Interviewer: The site on this rhodanese domain-containing protein from leotiomyceta mixes small hydrophobic side chains with lysines, acids and amides. A nanobody has to cover the greasy parts without stripping water from polar groups it cannot satisfy.

The target is: MAEAPKWYDAYPKPRNTNPKAVSAKELLALFQAGATAGVDFLLIDLRRVDHEGGTIRGSINLPAQSLYPSLPVLLKICQSLPHVQQVVWYCGSSKGRGSRAAGWFSDLLEDHGINNIKSVILSGGITGWVQNGPDFVNLTEEYDERAW

The starting nanobody is: QVQLVETGGGLVQPGGSLRLSCTASGFTFSKYMMNWVRQAPGKGLEWLSGILPNGSLTYYADSVKGRFTISRDNAKNTLYLQMNSLQPDDTAVYFCAKNRGLLFFSGNPSDFDIWGQGTQVTVSS

In silico complex, binder last:
């Protein structure tokens, strides 16, 4: 019995299958310390058709389905930003798309011998983020409670 | 001008307690995660504990969990380590250290860019 191709079947499997994760509370603390996404770290929202209900402040929406070919350019962008030492990936729950994207980027960093930039997932994704309460919702741009 | 200065070390009997302090100057203390690390004689660095900039989460190595308590007072630019139930194996030079940049938690000393001079803690009869 043949299964329909998955979007990621067009690309290699990541070598890193267990990328590091950060919690919603850790990311909140970074914002509260004055960190700015896009300046002090990159924050990547991997959602496509399910990109609704809001996005975490300063996120770049790069749908996972078209991400892989763009990773070499994203690396060059990260290296041109003097304060960026971490790229944080998330999707709805960060168990599928988040883990794959973080693994791909981690492999790319390793292949280039880069150890001053980390590739991490936001544990629980944006669903977990908005469920943590008002302080997290307040950092969610275009929040729409109906989507959650 | 950037510095961390530890105080509160000394000689204590087994089972005793000490409170270490680390006073920061020359940088905005409240922006950074802070850590305690120790080095026993002839040993490498052992990360012990860390605390987020706002103090909302604390982290401990298994070797000190339940006995040591990290805290910070951002108004006084001071980091603390309360050490209870001290044993001879806790004998070491204790350092405070600042995470480089605005990083997420890491118990890896290679991620620390500013270190204190250390304070000696000796646990002996």
């Amino acid at each position: 019995m043949a299964e329909a191709p998955k979007w990621y079947d067009a690309y290699p499997k990541p070598r890193n299958t267990n990328p590091k994760a950060v919690s919603a509370k850790e990311l909140l603390a970074l914002f509260q310390a004055g960190a700015t996404a896009g300046v002090d770290f990159l924050l990547i929202d991997l959602r496509r058709v399910d990109h609704e209900g809001g996005t975490i402040r300063g996120s770049i929406n790069l749908p996972a389905q078209s991400l892989y070919p763009s990773l070499p350019v994203l690396l060059k962008i990260c290296q041109s930003l003097p304060h960026v030492q971490q790229v944080v990936w998330y999707c709805g729950s960060s168990k599928g798309r988040g883990s794959r994207a973080a693994g791909w980027f981690s492999d790319l960093l390793e292949d280039h011998g880069i150890n001053n930039i980390k590739s991490v997932i936001l544990s629980g994704g944006i669903t977990g983020w908005v469920q943590n309460g008002p302080d997290f919702v307040n950092l969610t741009e275009e929040y729409d409670e109906r989507a959650w | 001008q950037v510095q961390l200065v530890e105080t509160g070390g000394g000689l204590v009997q087994p089972g005793g307690s000490l409170r270490l302090s680390c006073t920061a100057s020359g940088f905005t203390f409240s922006k950074y995660m802070m850590n305690w690390v120790r080095q026993a004689p002839g040993k490498g660095l052992e990360w012990l504990s860390g605390i987020l900039p706002n103090g909302s989460l604390t982290y401990y190595a298994d070797s000190v969990k339940g006995r040591f308590t990290i805290s910070r007072d951002n108004a006084k630019n001071t980091l603390y380590l309360q050490m209870n139930s001290l044993q001879p194996d806790d004998t070491a030079v204790y350092f405070c250290a600042k995470n480089r940049g605005l990083l997420f938690f890491s118990g890896n000393p290679s991620d620390f860019d500013i270190w204190g001079q250390g304070t000696q803690v000796t646990v002996s009869s």

How do they meet?

Designer: All structures and binding changes here are computational predictions, not observations. Numbering runs sequentially along each chain, not by an antibody scheme. In the binder's CDR2, N54 and Y59 hydrogen-bond to target Q32 and E26, respectively. In CDR3, binder residues 102 to 104 lie across a target helix and the neighbouring strand and loops.

Interviewer: What happens with N54D+D111E?

Designer: Binder N54 has that bond to target Q32, while D111 in CDR3 only grazes target K118. Computed binding goes down sharply, so the start remains the incumbent. No reliable bound arrangement emerges. Aspartate lacks asparagine's hydrogen-bond donor and adds a charge, which may matter, but the two mutations cannot be separated.

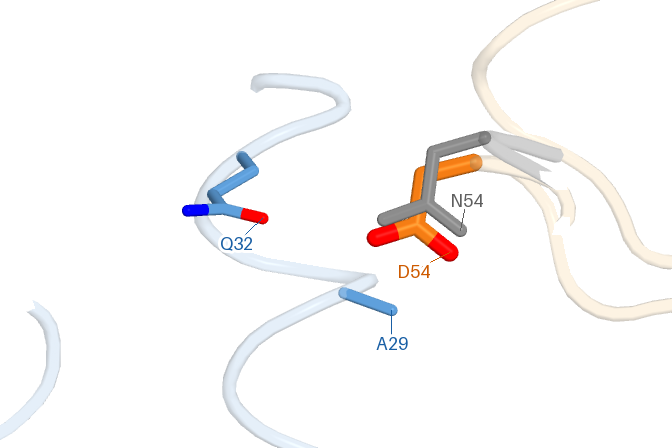
N54D near target A29 and Q32, with the old side chain gray, the new one orange and target residues blue. Dashes in these pictures mark polar contacts in a single prediction; the text goes by what most predictions agree on, which may be fewer bonds.

Interviewer: And P53M?

Designer: This CDR2 proline rests against target A33. The modelled interaction gets stronger, and P53M is carried forward. Methionine lies on target A29, while binder R100 gains packing and a hydrogen bond to the backbone of target N116, and binder L102 reaches target L30. A longer, flexible side chain probably fits the helix better and lets CDR3 settle too.

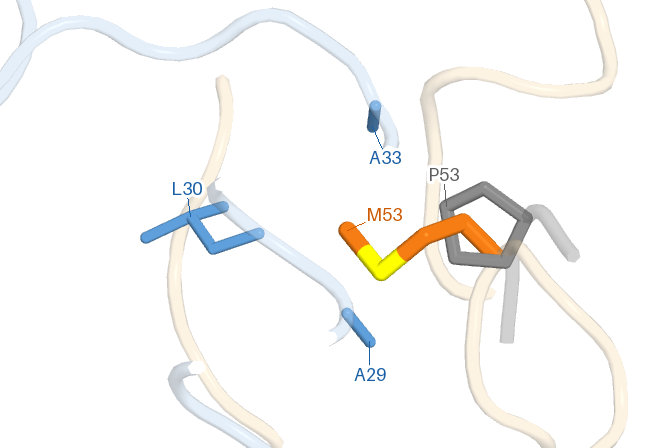
P53M beside target A29, L30 and A33.

Interviewer: What about L102F+F104V in CDR3?

Designer: L102 touches target L30, A35 and D40. F104 spreads over target V22, E26, L27, L30, Q86, V88 and V120, and both make backbone hydrogen bonds to Q86. Computed binding goes up greatly, making this the incumbent, with P53M retained.

F102 keeps leucine's contacts and adds target A33. V104 covers just V22, E26 and L30, but binder F105 now lies against target K20, V22 and K118. Redistributing bulk seems to seat the whole loop better, though this design alone cannot apportion the credit.

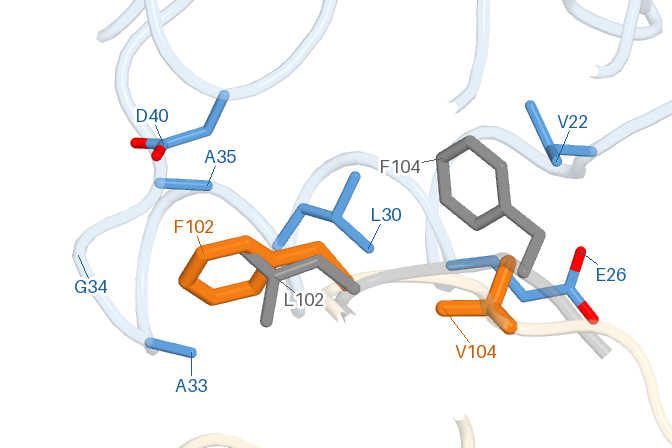
L102F+F104V among target V22, E26, L30, A33, A35 and D40.

Interviewer: How does V104Y fare?

Designer: Valine sits on target V22, E26 and L30. Replacing it is predicted to destabilize the complex severely. Tyrosine leaves that patch for target K118, and binder F102 loses target A33 and its backbone bond to Q86, which binder L103 takes over. The large ring apparently fits poorly and shifts the loop along the surface.

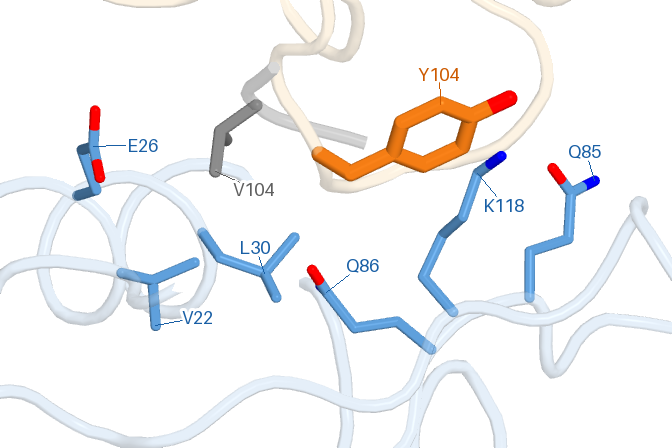
V104Y with target V22, E26, L30, Q86 and K118.

Interviewer: Back in CDR2, what does L52K do?

Designer: In the incumbent, L52 leans on target E26. The modelled interaction gets much weaker, with no dependable placement of the binder. Lysine near glutamate looks attractive, but a salt bridge needs suitable geometry. Leucine may be covering the glutamate's carbon stem, where a charge would be costly to bury, and target K25 is also nearby.

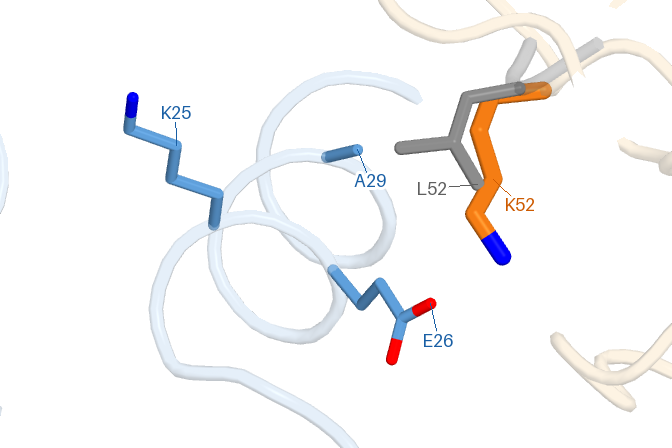
L52K near target K25, E26 and A29.

Interviewer: And L103F?

Designer: L103 fits against target Q85, Q86 and K118. Computed binding drops steeply. Phenylalanine keeps only Q85, although binder M53 picks up target A33. A flat, rigid ring presumably cannot nestle among those long side chains as branched leucine does.

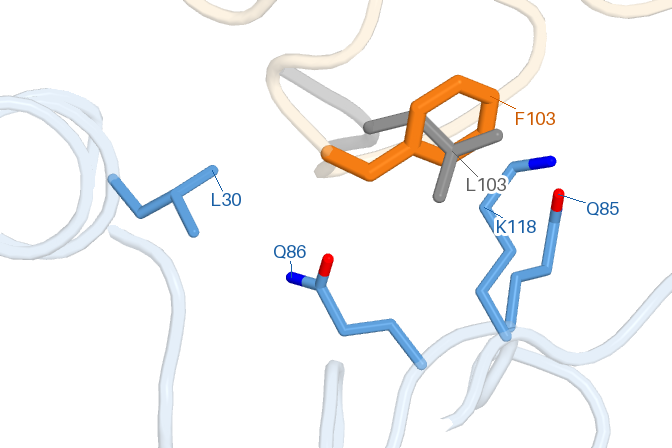
L103F beside target L30, Q85, Q86 and K118.

Interviewer: What comes of L103Y+V104N?

Designer: The leucine contacts target Q85, Q86 and K118, and the valine covers V22, E26 and L30. Together the mutations are predicted to destabilize the complex greatly. Y103 moves onto target L30 and Q86, N104 merely brushes K118, and binder R100 lets go of target N116. An amide is probably a poor cover for valine's largely hydrophobic patch, but the ring at 103 could be just as responsible.

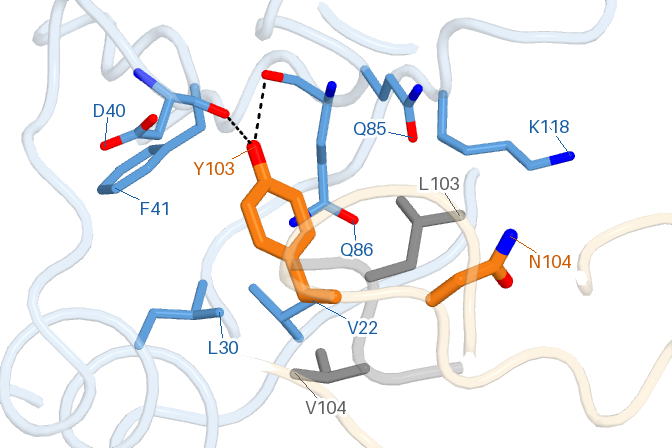
L103Y+V104N with target V22, L30, Q85, Q86 and K118.

Interviewer: How about L52P+F102Y?

Designer: L52 touches target E26, and F102 lies over target L30, A33, A35 and D40. Computed binding falls far below the incumbent's, and there is no trustworthy complex to inspect. Proline could distort CDR2, or tyrosine's hydroxyl could be buried without a partner, but neither is isolated.

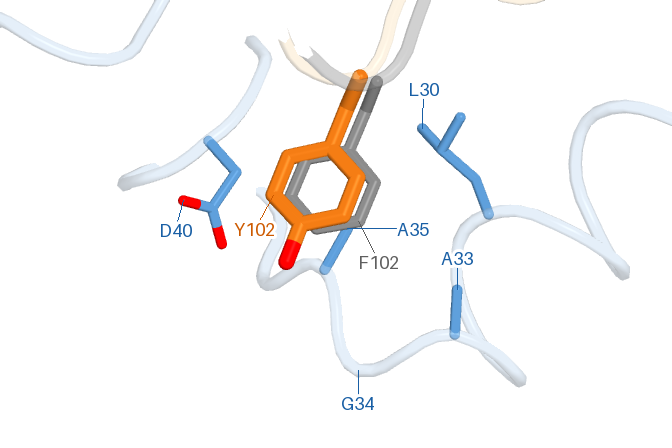
F102Y near target L30, A33, A35 and D40.

Interviewer: What does F102K give?

Designer: Besides covering that patch with its ring, F102 makes a backbone hydrogen bond to target Q86. With lysine, the modelled interaction becomes far weaker. The binder's position is too uncertain to read contacts from. Despite target D40, the patch is mostly leucine and alanine, so it likely rewards a nonpolar surface more than an opposite charge.

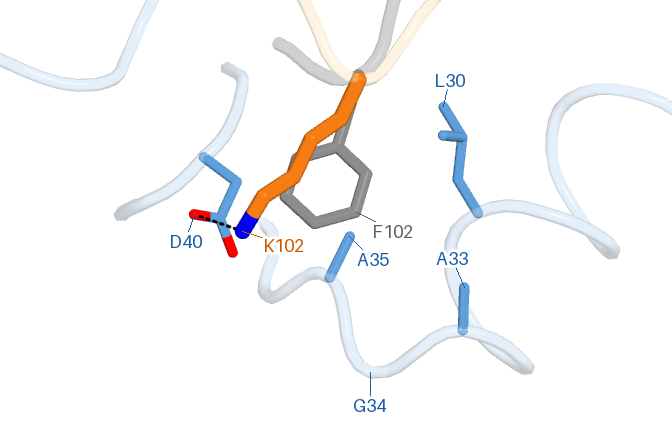
F102K beside target L30, A33, A35 and D40.

Interviewer: And F102L, restoring the starting residue?

Designer: Again the ring being replaced spans target L30, A33, A35 and D40. Computed binding goes down, though less than with lysine. Leucine retains A35, D40 and the backbone bond to Q86 but loses L30 and A33, while binder R100 gains a hydrogen bond to target Q85. This reversal shows that F102 contributes in its own right, probably by reaching across to the helix.

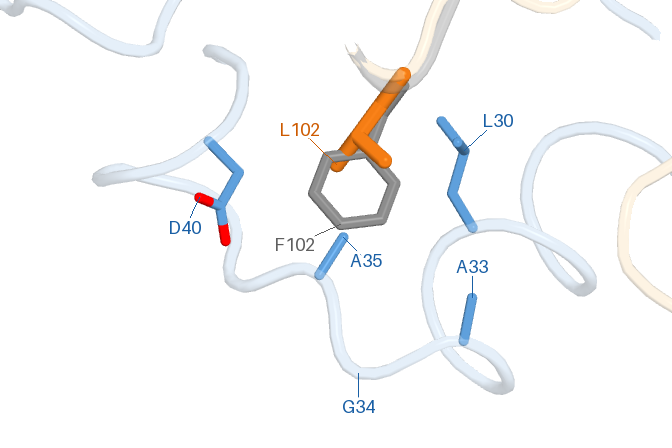
F102L with target L30, A33, G34, A35 and D40.

Interviewer: What if the design is F102L+D111E?

Designer: F102 has those same contacts, and in the incumbent D111 forms a salt bridge with target K118. The pair is predicted to destabilize the complex. L102 holds only target D40 and the backbone bond to Q86. E111 preserves the salt bridge, but binder F105 loses K118. The result resembles F102L alone, suggesting that the longer acid does not make up for the missing ring.

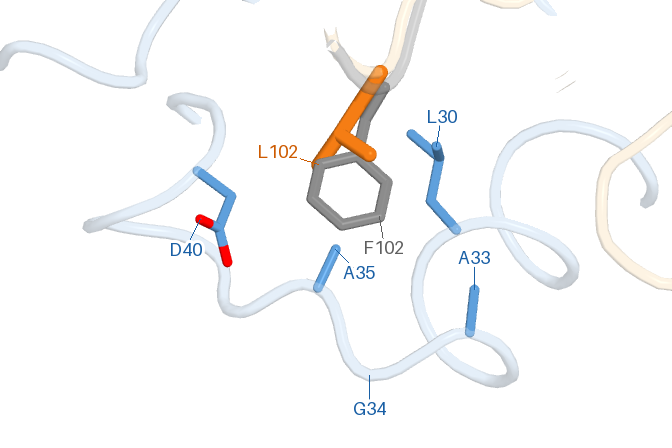
F102L, from F102L+D111E, near target L30, A33, A35 and D40.

Interviewer: What happens with L52E+F102H?

Designer: These replace the leucine on target E26 and the ring over target L30, A33, A35 and D40. The modelled interaction weakens drastically, leaving no credible bound geometry. Glutamate might repel E26, and histidine is smaller and more polar than phenylalanine. Either or both could explain the loss.

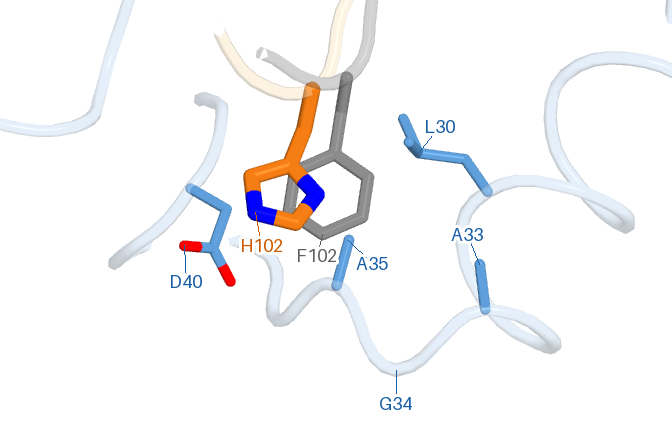
F102H among target L30, A33, A35 and D40.

Interviewer: And L103Q?

Designer: Leucine's partners are target Q85, Q86 and K118, all polar. Still, computed binding goes down. Glutamine hydrogen-bonds to the backbones of target Q85 and N116, but binder R100 loses its own bond to N116, and binder F102 loses target A33. New hydrogen bonds largely replace ones made with water, so they may not repay the packing given up.

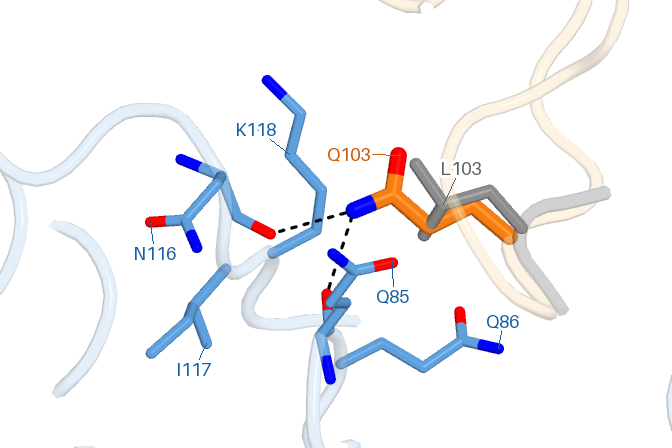
L103Q beside target Q85, Q86, N116 and K118.

Interviewer: How does R100K compare?

Designer: R100, in CDR3, rests on target N116 and bonds to its backbone, close to the positive charge of target K118. Computed binding is essentially unchanged, and the incumbent keeps arginine. Lysine only skims target Q85, while binder L57 gains contact with target K25. The N116 bond therefore seems dispensable, or at least replaceable.

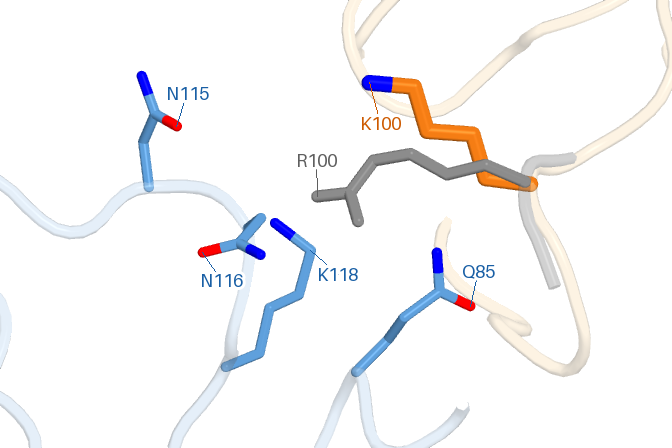
R100K near target Q85, N115, N116 and K118.

Interviewer: And R100L?

Designer: This removes the same contacts with target N116, along with the charge beside K118. It is predicted to destabilize the complex substantially. Leucine settles against target Q85. The contacts do not explain the size of the loss, since lysine also gives up N116. Perhaps this position needs a polar tip that stays comfortable in water.

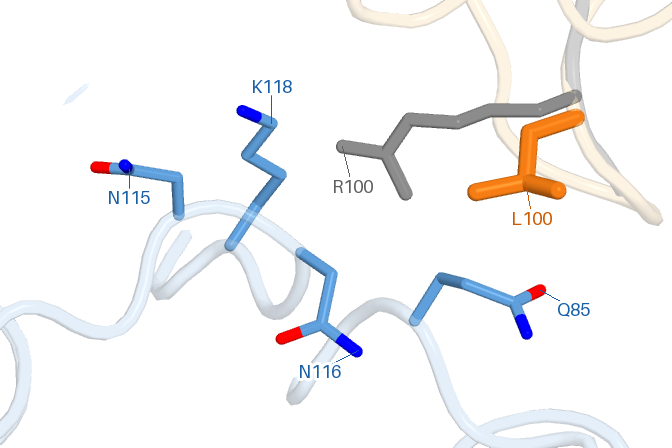
R100L with target Q85, N115, N116 and K118.

Interviewer: What about R100T+F105E?

Designer: R100 engages target N116, and F105 covers target K20, A21, V22, K118 and V120. The modelled interaction gets weaker. T100 hydrogen-bonds to target Q85, while E105 makes only glancing contact with K20, K118 and V120. Nearby lysines apparently do not let an acid replace the ring's packing, though the two mutations are confounded. The loss is milder than with R100L, consistent with a polar preference at 100.

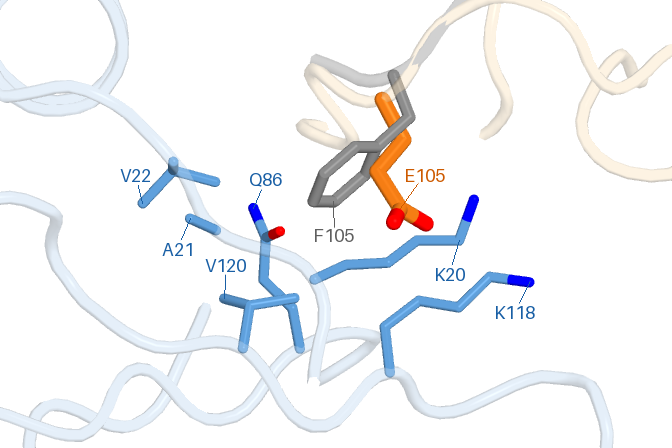
F105E among target K20, A21, V22, K118 and V120.

Interviewer: How does G101E+F102L turn out?

Designer: G101 in CDR3 scarcely meets target Q85, and F102 covers target L30, A33, A35 and D40. Computed binding goes down heavily. E101 only grazes target H83 and Q85, while L102 lacks A33 and the backbone bond to Q86. Binder R100 also loses target N116, and binder F105 loses target K20. Since F102L alone costs less, G101E probably adds harm, perhaps because the loop needs glycine's backbone freedom.

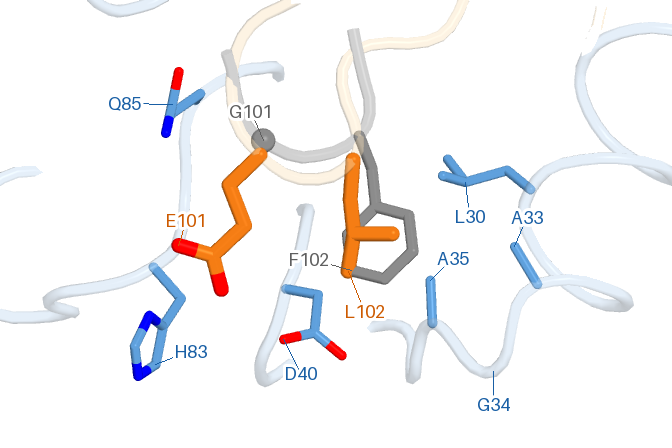
G101E+F102L with target L30, A33, A35, D40, H83 and Q85.

Interviewer: Which design is best overall?

Designer: It is P53M+L102F+F104V, with a confidently modelled interface and computed binding far above the start's.

Its sequence is: QVQLVETGGGLVQPGGSLRLSCTASGFTFSKYMMNWVRQAPGKGLEWLSGILMNGSLTYYADSVKGRFTISRDNAKNTLYLQMNSLQPDDTAVYFCAKNRGFLVFSGNPSDFDIWGQGTQVTVSS

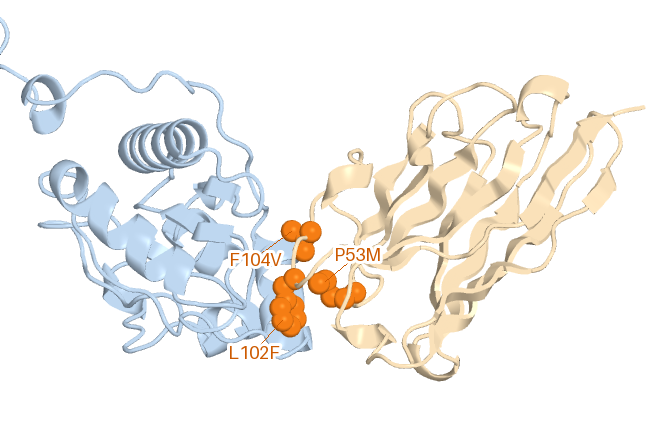
The whole final complex, with the target pale blue, the binder pale orange and side chains that differ from the start as orange spheres.

Interviewer: So what does this target want from a binder?

Designer: The predictions favor a hydrophobic CDR3 stretch with each side chain sized to its place. That means phenylalanine at 102 over target L30, A33 and A35, leucine at 103 against target Q85, Q86 and K118, and compact valine at 104 on target V22, E26 and L30. Phenylalanine at 105 covers the patch around target V22 and V120, though its evidence is less direct. Binder position 100 accepts arginine or lysine, glycine seems best kept at 101, and an acid at 111 pairs with target K118.

In CDR2, they favor leucine at 52 and methionine at 53 along the target helix, with binder N54 and Y59 hydrogen-bonding to target Q32 and E26. They disfavor rings or glutamine at 103, tyrosine at 104 and leucine at 100. They also argue against trading a well-packed hydrophobic residue for a charged one merely because an opposite charge lies nearby.